Substitutions in a nanobody designed against FlgN

The target is the flagellar protein FlgN from Carboxydothermus: MEEGIKELFRKEVRLLAELLVIIDEQIQNILEQKIDDFSKNLQKMAGIATEVAEVEKERYAATYGRDFSDEDAEVITALKEHARKVQEKNETLTLLLRQELSFNQFLQKNLLPEGNNSILDRQV

The starting binder is a nanobody: QVQLVESGGGLVQVGGSLRLSCVVSGSTFSYAEIGWYRQAPGKRREMVADIIADDFTEYAGSVKGRFTISRDNAKKTSYLQMNNVKPEDTGVYYCRLVLRGDYWGQGTQVTVSS

In silico complex, binder last:
Amino acid sequence: MEEGIKELFRKEVRLLAELLVIIDEQIQNILEQKIDDFSKNLQKMAGIATEVAEVEKERYAATYGRDFSDEDAEVITALKEHARKVQEKNETLTLLLRQELSFNQFLQKNLLPEGNNSILDRQV
Amino acid sequence: QVQLVESGGGLVQVGGSLRLSCVVSGSTFSYAEIGWYRQAPGKRREMVADIIADDFTEYAGSVKGRFTISRDNAKKTSYLQMNNVKPEDTGVYYCRLVLRGDYWGQGTQVTVSS
């Protein structure tokens, strides 16, 4: 593998590692109900995801039709493992967001958040 | 706050072995790139070994085959195993963590005596 192409793989792995960290932070922010922190991280998460997509496009273009040797296996394996971890954690984040949305819709529909003039009356 | 603490430095005879440790606190360790660098007196700090993922490693040519970098994610610790040390391995060894920033330890002195 040419050194320039290998550097694209390394760059993608580093960006995926950054994405893994911010997804973990977002999962923790949801679990701890730190909505302000979650909101602050949304733009950063989107920015990193965009950089990953750009490097991925560049890597696909640079590697089209190429075969890779055993010497290249370590960086390719690292890339695949990081990508798999991102997918797994993004699925977890998605499930947690759906759970919070469903709970908030229940509260909103029933007007329970204060307990004064809310779902306890059921007729409103 | 991210903190890196190196340990395990000292005096070692030519041809001997030494194991350095870098303990990381205050940050996610498992996804981070960890590097070991060294600086001899009057010289620039140079890369010695790097571990980008759990088992993707790179070494400076001068240490390849003699040094091994590793990590223990549960202990948030990186190790540098130094074997068959040479006088030119003398210097201050620094741990570097690369994630969403650059973080450095204070360094540990390694002195190779003949």

The site is a helical face of the target, where a nonpolar strip of Val13, Ala17, Leu20 and Val21 runs among charged residues such as Arg10, Arg14, Asp24 and Glu25. Numbering is sequential along each chain and follows no antibody scheme. None of these binders has been made or tested, so all structures and outcomes are computed. Each step substitutes one binder residue in the reference, the best design so far.

1. Ile52Arg alters a CDR2 residue that rests against the target's Arg10 and Val13. What it produces is much weaker predicted binding, with no reliable pose. A long, positive side chain probably suits neither the nonpolar valine nor the like-charged arginine.

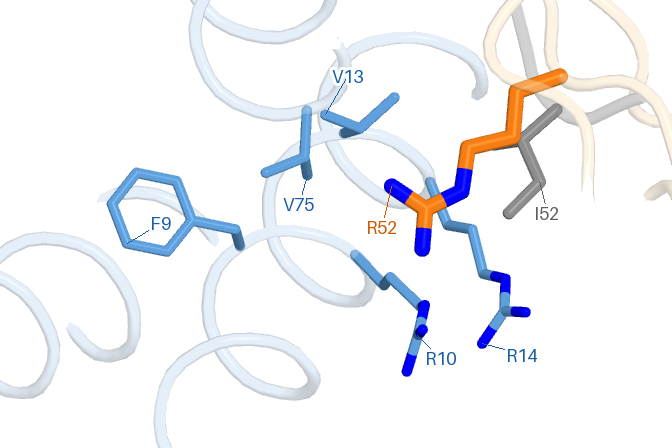
Ile52Arg laid onto the earlier pose near target Arg10, Val13 and Arg14, with the old side chain gray, the new one orange and target residues blue. Here and below, any dashes link polar atoms that lie close in one sampled model; the description keeps to bonds found in a majority of the models.

2. Leu99Tyr replaces a CDR3 leucine lying on the target's Ala17 and Val21. The change is predicted to hurt binding, and the complex has no dependable arrangement. An aromatic ring may be too bulky for this small nonpolar patch.

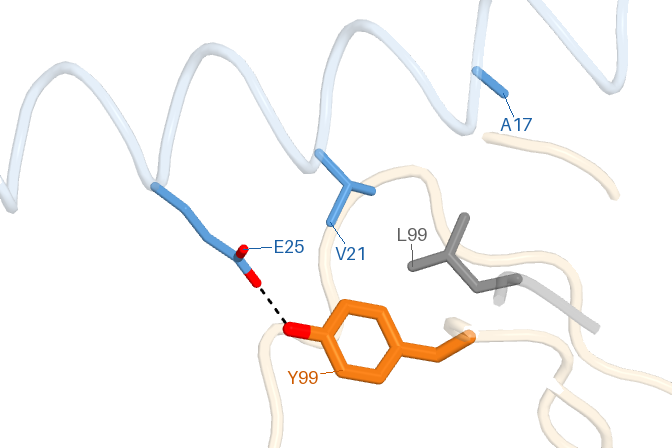
Leu99Tyr beside target Ala17, Val21 and Glu25.

3. Ile52Thr returns to the isoleucine on target Arg10 and Val13. This mutant looks like a step backward in predicted binding, and its placement is uncertain. Threonine keeps the branched shape, but its hydroxyl is probably a poor partner for Val13.

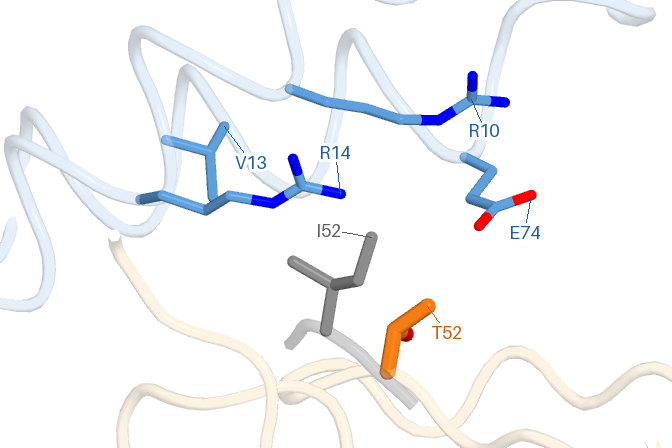
Ile52Thr near target Arg10, Val13 and Arg14.

4. Tyr31Met replaces a CDR1 tyrosine that covers the target's Ala17, Leu20 and Val21 and hydrogen-bonds to Asp24 and Lys89. Given this substitution, the binder is expected to bind worse. No convincing pose emerges, plausibly because methionine supplies neither the flat ring nor the hydroxyl.

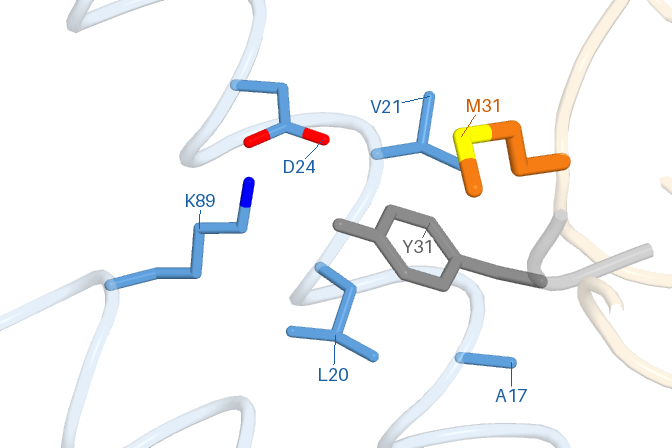
Tyr31Met with target Ala17, Leu20, Val21, Asp24 and Lys89.

5. Asp55Arg reverses the charge of a CDR2 residue that only grazes the target's Glu74. Here the substitution keeps predicted binding about steady. The arginine reaches target Thr77 and forms a salt bridge with Glu81, but an exposed ion pair may gain little over contact with water.

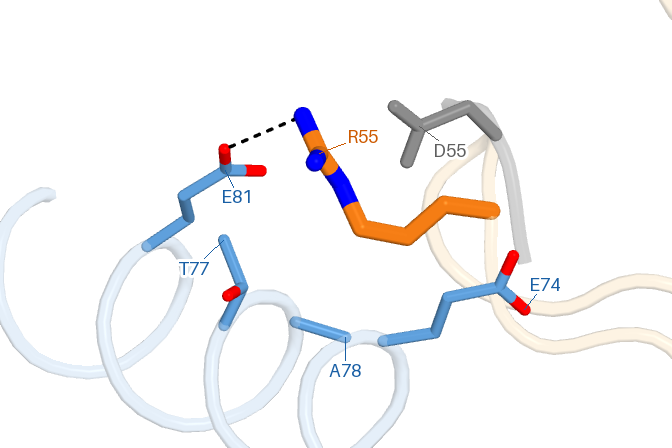
Asp55Arg near target Glu74, Thr77 and Glu81.

6. Leu99Ile rearranges the side chain lying on target Ala17 and Val21. What it produces is tighter predicted binding. Isoleucine keeps both contacts and adds target Glu18; branching nearer the backbone may fit the helix surface more snugly at the same size. This design becomes the reference.

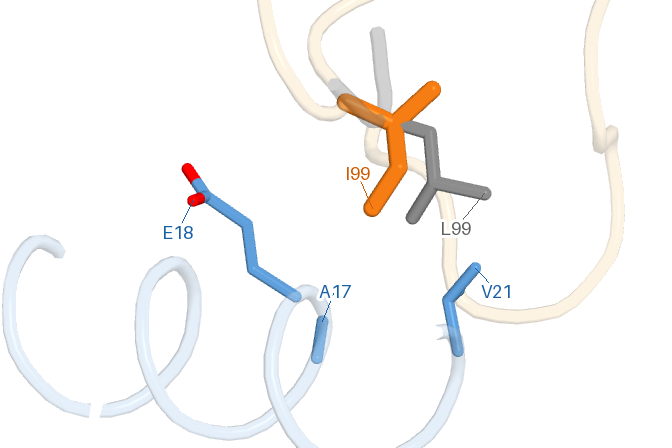
Leu99Ile against target Ala17, Glu18 and Val21.

7. Tyr31Phe removes the hydroxyl from the residue that bonds to target Asp24 and Lys89 and covers Ala17, Leu20 and Val21. The change is predicted to hurt binding badly. Phenylalanine touches only Leu20 and Lys89, both hydrogen bonds vanish, and the binder's Ile99 loses Ala17. The hydroxyl seems to hold the ring in place as well as satisfying its polar partners.

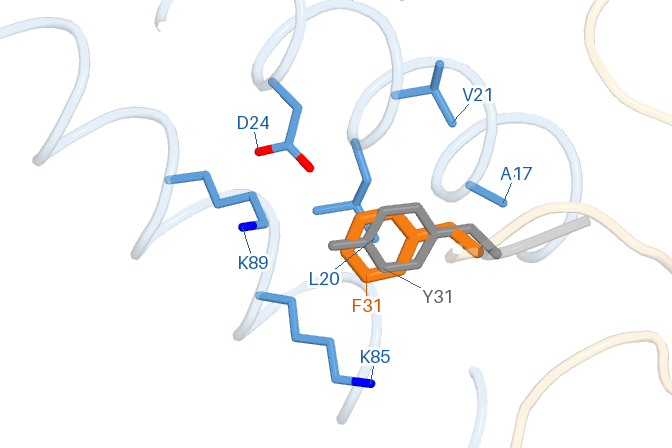
Tyr31Phe among target Ala17, Leu20, Val21, Asp24 and Lys89.

8. Glu33Met replaces a CDR1 glutamate that forms a salt bridge with the target's Arg14. Honestly, this mutant looks like a major setback for predicted binding, and it has no trustworthy pose. Methionine has similar reach but no charge, which presumably leaves Arg14 without its partner.

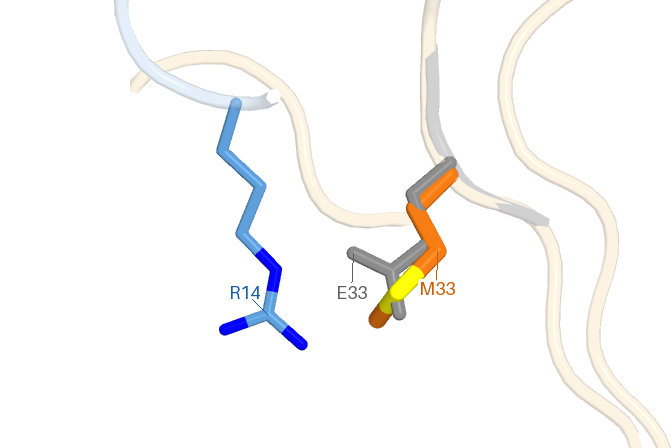
Glu33Met laid onto the earlier pose beside target Arg14.

9. Asp55Ile puts a nonpolar residue where aspartate brushes target Glu74. With it, the binder is expected to bind far worse. Ile55 settles on target Ala78 while the binder's Phe56 loses that contact, although its Arg100 gains target Ile22. The isoleucine may be displacing a more useful neighbor.

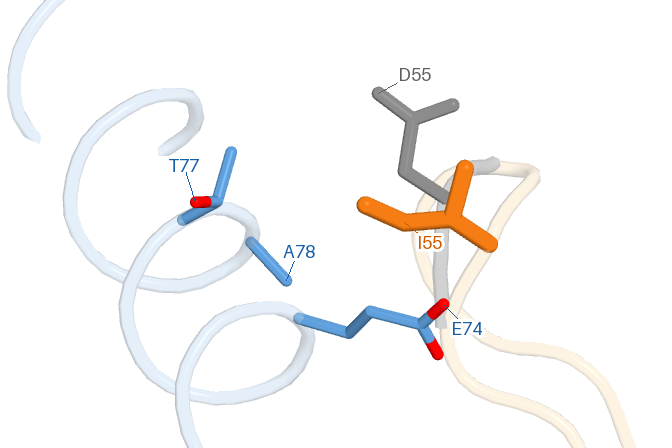
Asp55Ile near target Glu74, Thr77 and Ala78.

10. Asp54Tyr alters a CDR2 residue with no persistent target contact. Here the substitution lowers predicted binding. The tyrosine lies against target Ala78 and Glu81, and the binder's Ala53 gains His82, while Ile99 loses Glu18. These contacts do not clearly explain the decline, and they show that touching more of the target need not help.

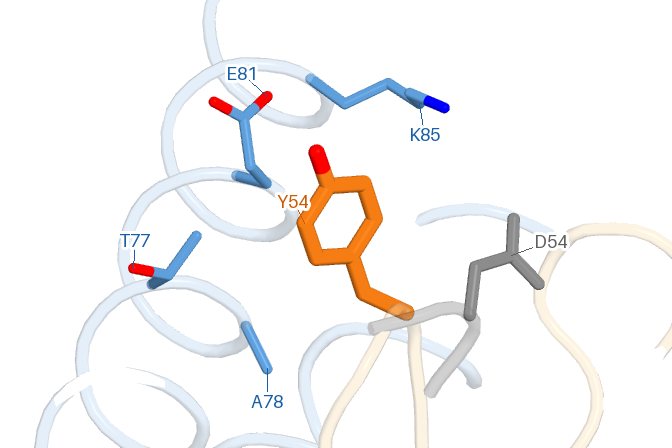
Asp54Tyr near target Ala78, Glu81 and Lys85.

11. Val98Asp introduces a charge at a CDR3 residue in slight contact with target Arg14. What it produces is much weaker predicted binding, with no reliable pose. An acid near arginine sounds attractive, but it may be costly to shield from water, or may repel the binder's Glu33, which already pairs with Arg14.

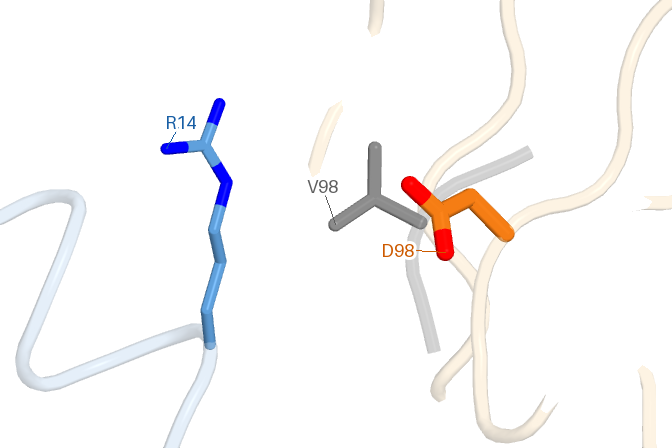
Val98Asp beside target Arg14.

12. Glu33Asp shortens the acid paired with target Arg14. The change is predicted to hurt binding severely. The salt bridge survives, but the pose shifts: the binder's Thr28, Tyr31 and Phe56 lose Val21, Leu20 and Arg10, respectively. Its Val98 now presses on Arg14 and its Arg100 pairs with Glu18 and Glu51, evidently without making up the loss. The shorter acid probably pulls the binder out of position to reach its partner.

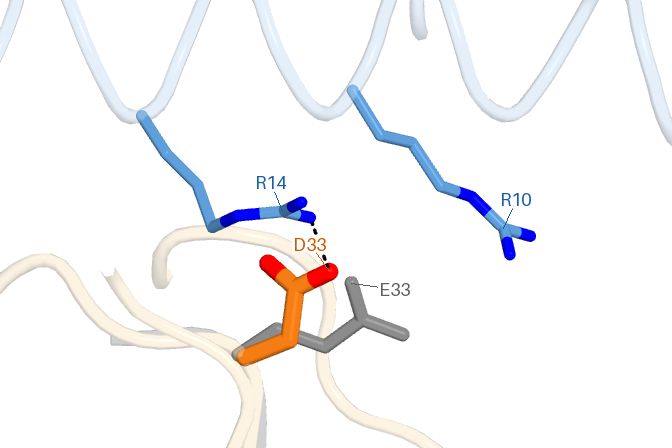
Glu33Asp near target Arg10 and Arg14, with the old binder laid onto the new pose.

13. Tyr31Trp enlarges the ring that covers target Ala17, Leu20 and Val21 and bonds to Asp24 and Lys89. This mutant looks like a step backward in predicted binding. Tryptophan keeps the nonpolar contacts and lies against Lys85 and Lys89, but makes neither hydrogen bond. All the replacements so far suggest that this position needs both ring and hydroxyl.

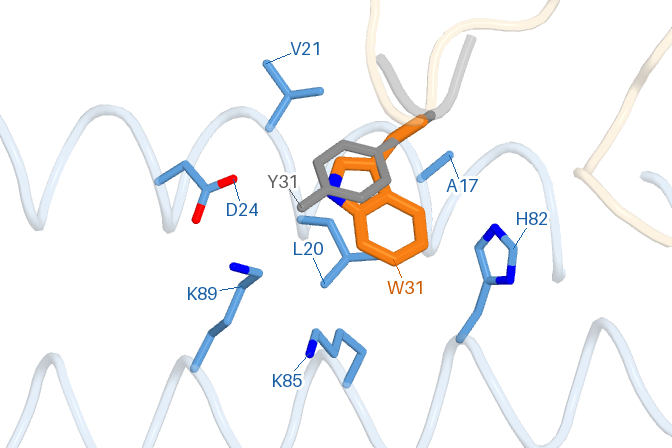
Tyr31Trp among target Ala17, Leu20, Val21, Asp24, Lys85 and Lys89.

14. Glu58Tyr replaces a CDR2 acid that, in the reference, forms salt bridges with target Lys6 and Arg10. Given this substitution, the binder is expected to bind far worse, and its placement is uncertain. A neutral ring probably cannot stand in for the acid against this positive patch.

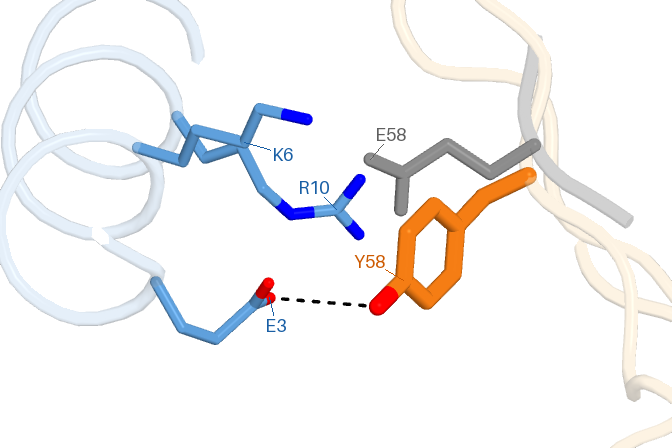
Glu58Tyr near target Glu3, Lys6 and Arg10.

15. Ile99Trp enlarges the residue on target Ala17, Glu18 and Val21. Here the substitution lowers predicted binding. Tryptophan touches the same residues, but the binder's Arg100 trades its salt bridge with Glu25 for ones with Glu18 and Glu51, and moves away from like-charged Lys44. As with tyrosine, the ring may be too large, in this case rearranging its neighbor.

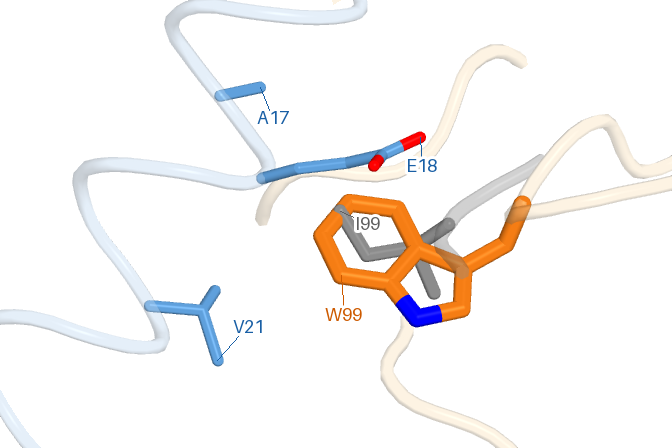
Ile99Trp against target Ala17, Glu18 and Val21.

16. Asp55Gly removes the side chain that grazes target Glu74. What it produces is weaker predicted binding. Glycine still skims Glu74, while the binder's Tyr31 adds packing on Lys89 and its Glu58 comes near the like-charged Glu3. That repulsion or a looser loop could be responsible, though the contacts do not settle it.

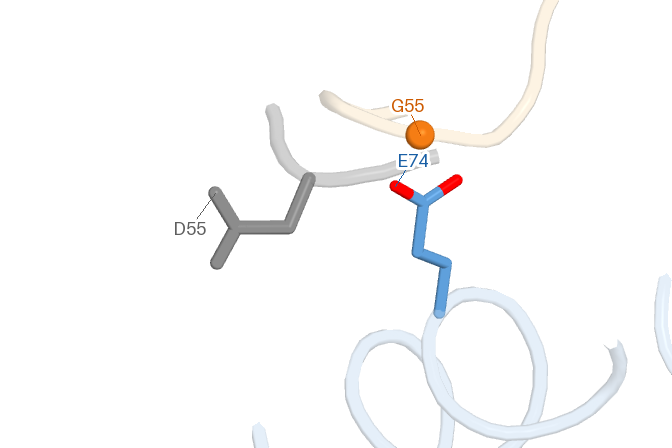
Asp55Gly beside target Glu74.

17. Ile52Val trims a residue that, in the reference, rests on target Val13. The change is predicted to help binding. Valine keeps that contact, so the contacts alone do not explain the gain. Given the arginine and threonine results, the space seems to prefer something small and wholly nonpolar. This design, which retains Ile99, becomes the reference.

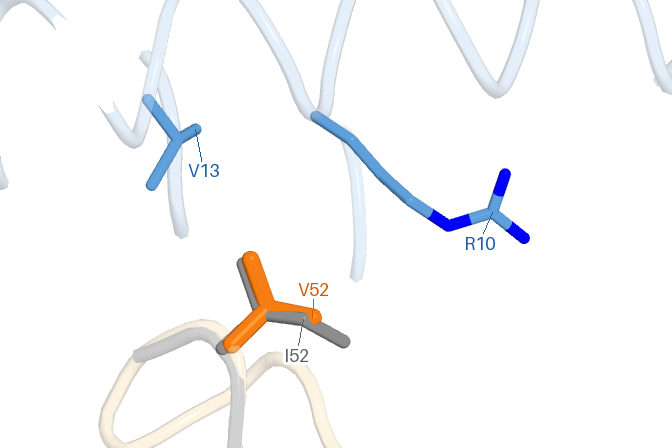
Ile52Val beside target Arg10 and Val13.

18. Phe56Trp enlarges a CDR2 ring lying against target Lys6, Arg10, Val75 and Ala78. This mutant looks like a large improvement in predicted binding. Tryptophan keeps those contacts and adds Phe9 and Val13, probably filling the groove between helices more completely. Target Arg10 now pairs with the binder's Glu33 and Asp50 instead of Glu58, while binder Arg100 gains Val21 and Ile99 loses Glu18. Trp56 joins Val52 and Ile99 in the new reference.

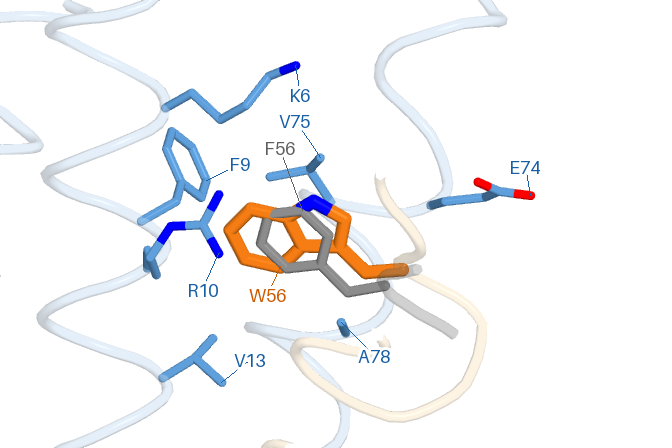
Phe56Trp among target Lys6, Phe9, Arg10, Val13, Val75 and Ala78.

19. Asp55Thr places a small, neutral polar residue where aspartate skims target Glu74. With it, the binder is expected to bind about as well as before. Threonine lightly touches Glu74, Thr77 and Ala78. The binder's Tyr31 adds packing on Asp24 and Lys89 and a backbone hydrogen bond to His82, while Val52 loses Arg10. Position 55 seems to tolerate polar side chains without gaining from them, and the reference stands.

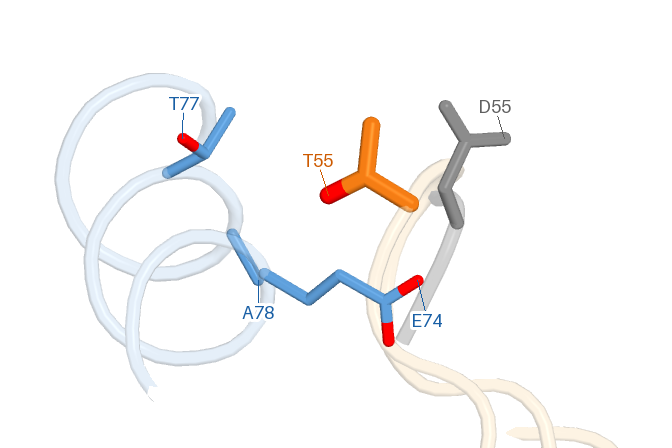
Asp55Thr near target Glu74, Thr77 and Ala78.

The best design carries Ile52Val + Phe56Trp + Leu99Ile, and its predicted binding is far better than that of the start, with a confidently modelled interface: QVQLVESGGGLVQVGGSLRLSCVVSGSTFSYAEIGWYRQAPGKRREMVADIVADDWTEYAGSVKGRFTISRDNAKKTSYLQMNNVKPEDTGVYYCRLVIRGDYWGQGTQVTVSS

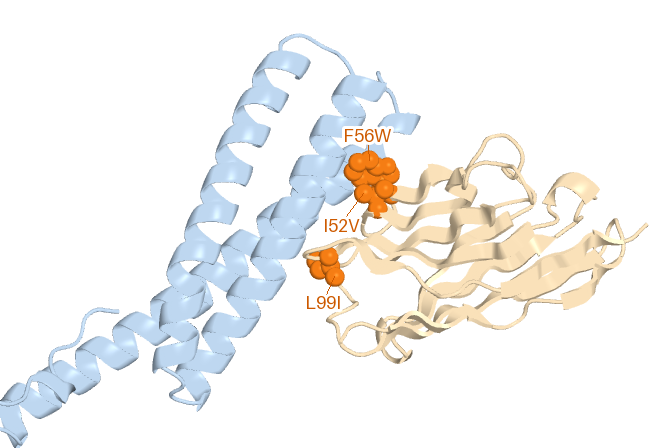
The whole final complex, with the target pale blue, the binder pale orange and the side chains that differ from the start shown as orange spheres.

Against this target, the predictions favor nonpolar side chains sized to their sites. Binder position 56 does best with tryptophan, in the groove lined by target Phe9, Val13, Val75 and Ala78. Position 52, near target Arg10 and Val13, prefers a small valine, and position 99 prefers isoleucine on Ala17 and Val21. Position 31 needs tyrosine, whose ring covers the nonpolar strip while its hydroxyl reaches target Asp24 and Lys89.

The predictions also favor acids facing the target's positive residues: a full-length glutamate at binder position 33 for Arg10 and Arg14, and another at 58 for Lys6. In the final model, binder Asp50, Asp54 and Arg100 also pair with target Arg10, Lys85 and Glu25, respectively, although the value of those pairs is not isolated.

The predictions disfavor neutralizing either glutamate or shortening Glu33, along with polar or charged residues at 52, aromatic rings at 99, aspartate at 98 and tyrosine at 54. Position 55 is best left polar, since both isoleucine and glycine lower predicted binding there.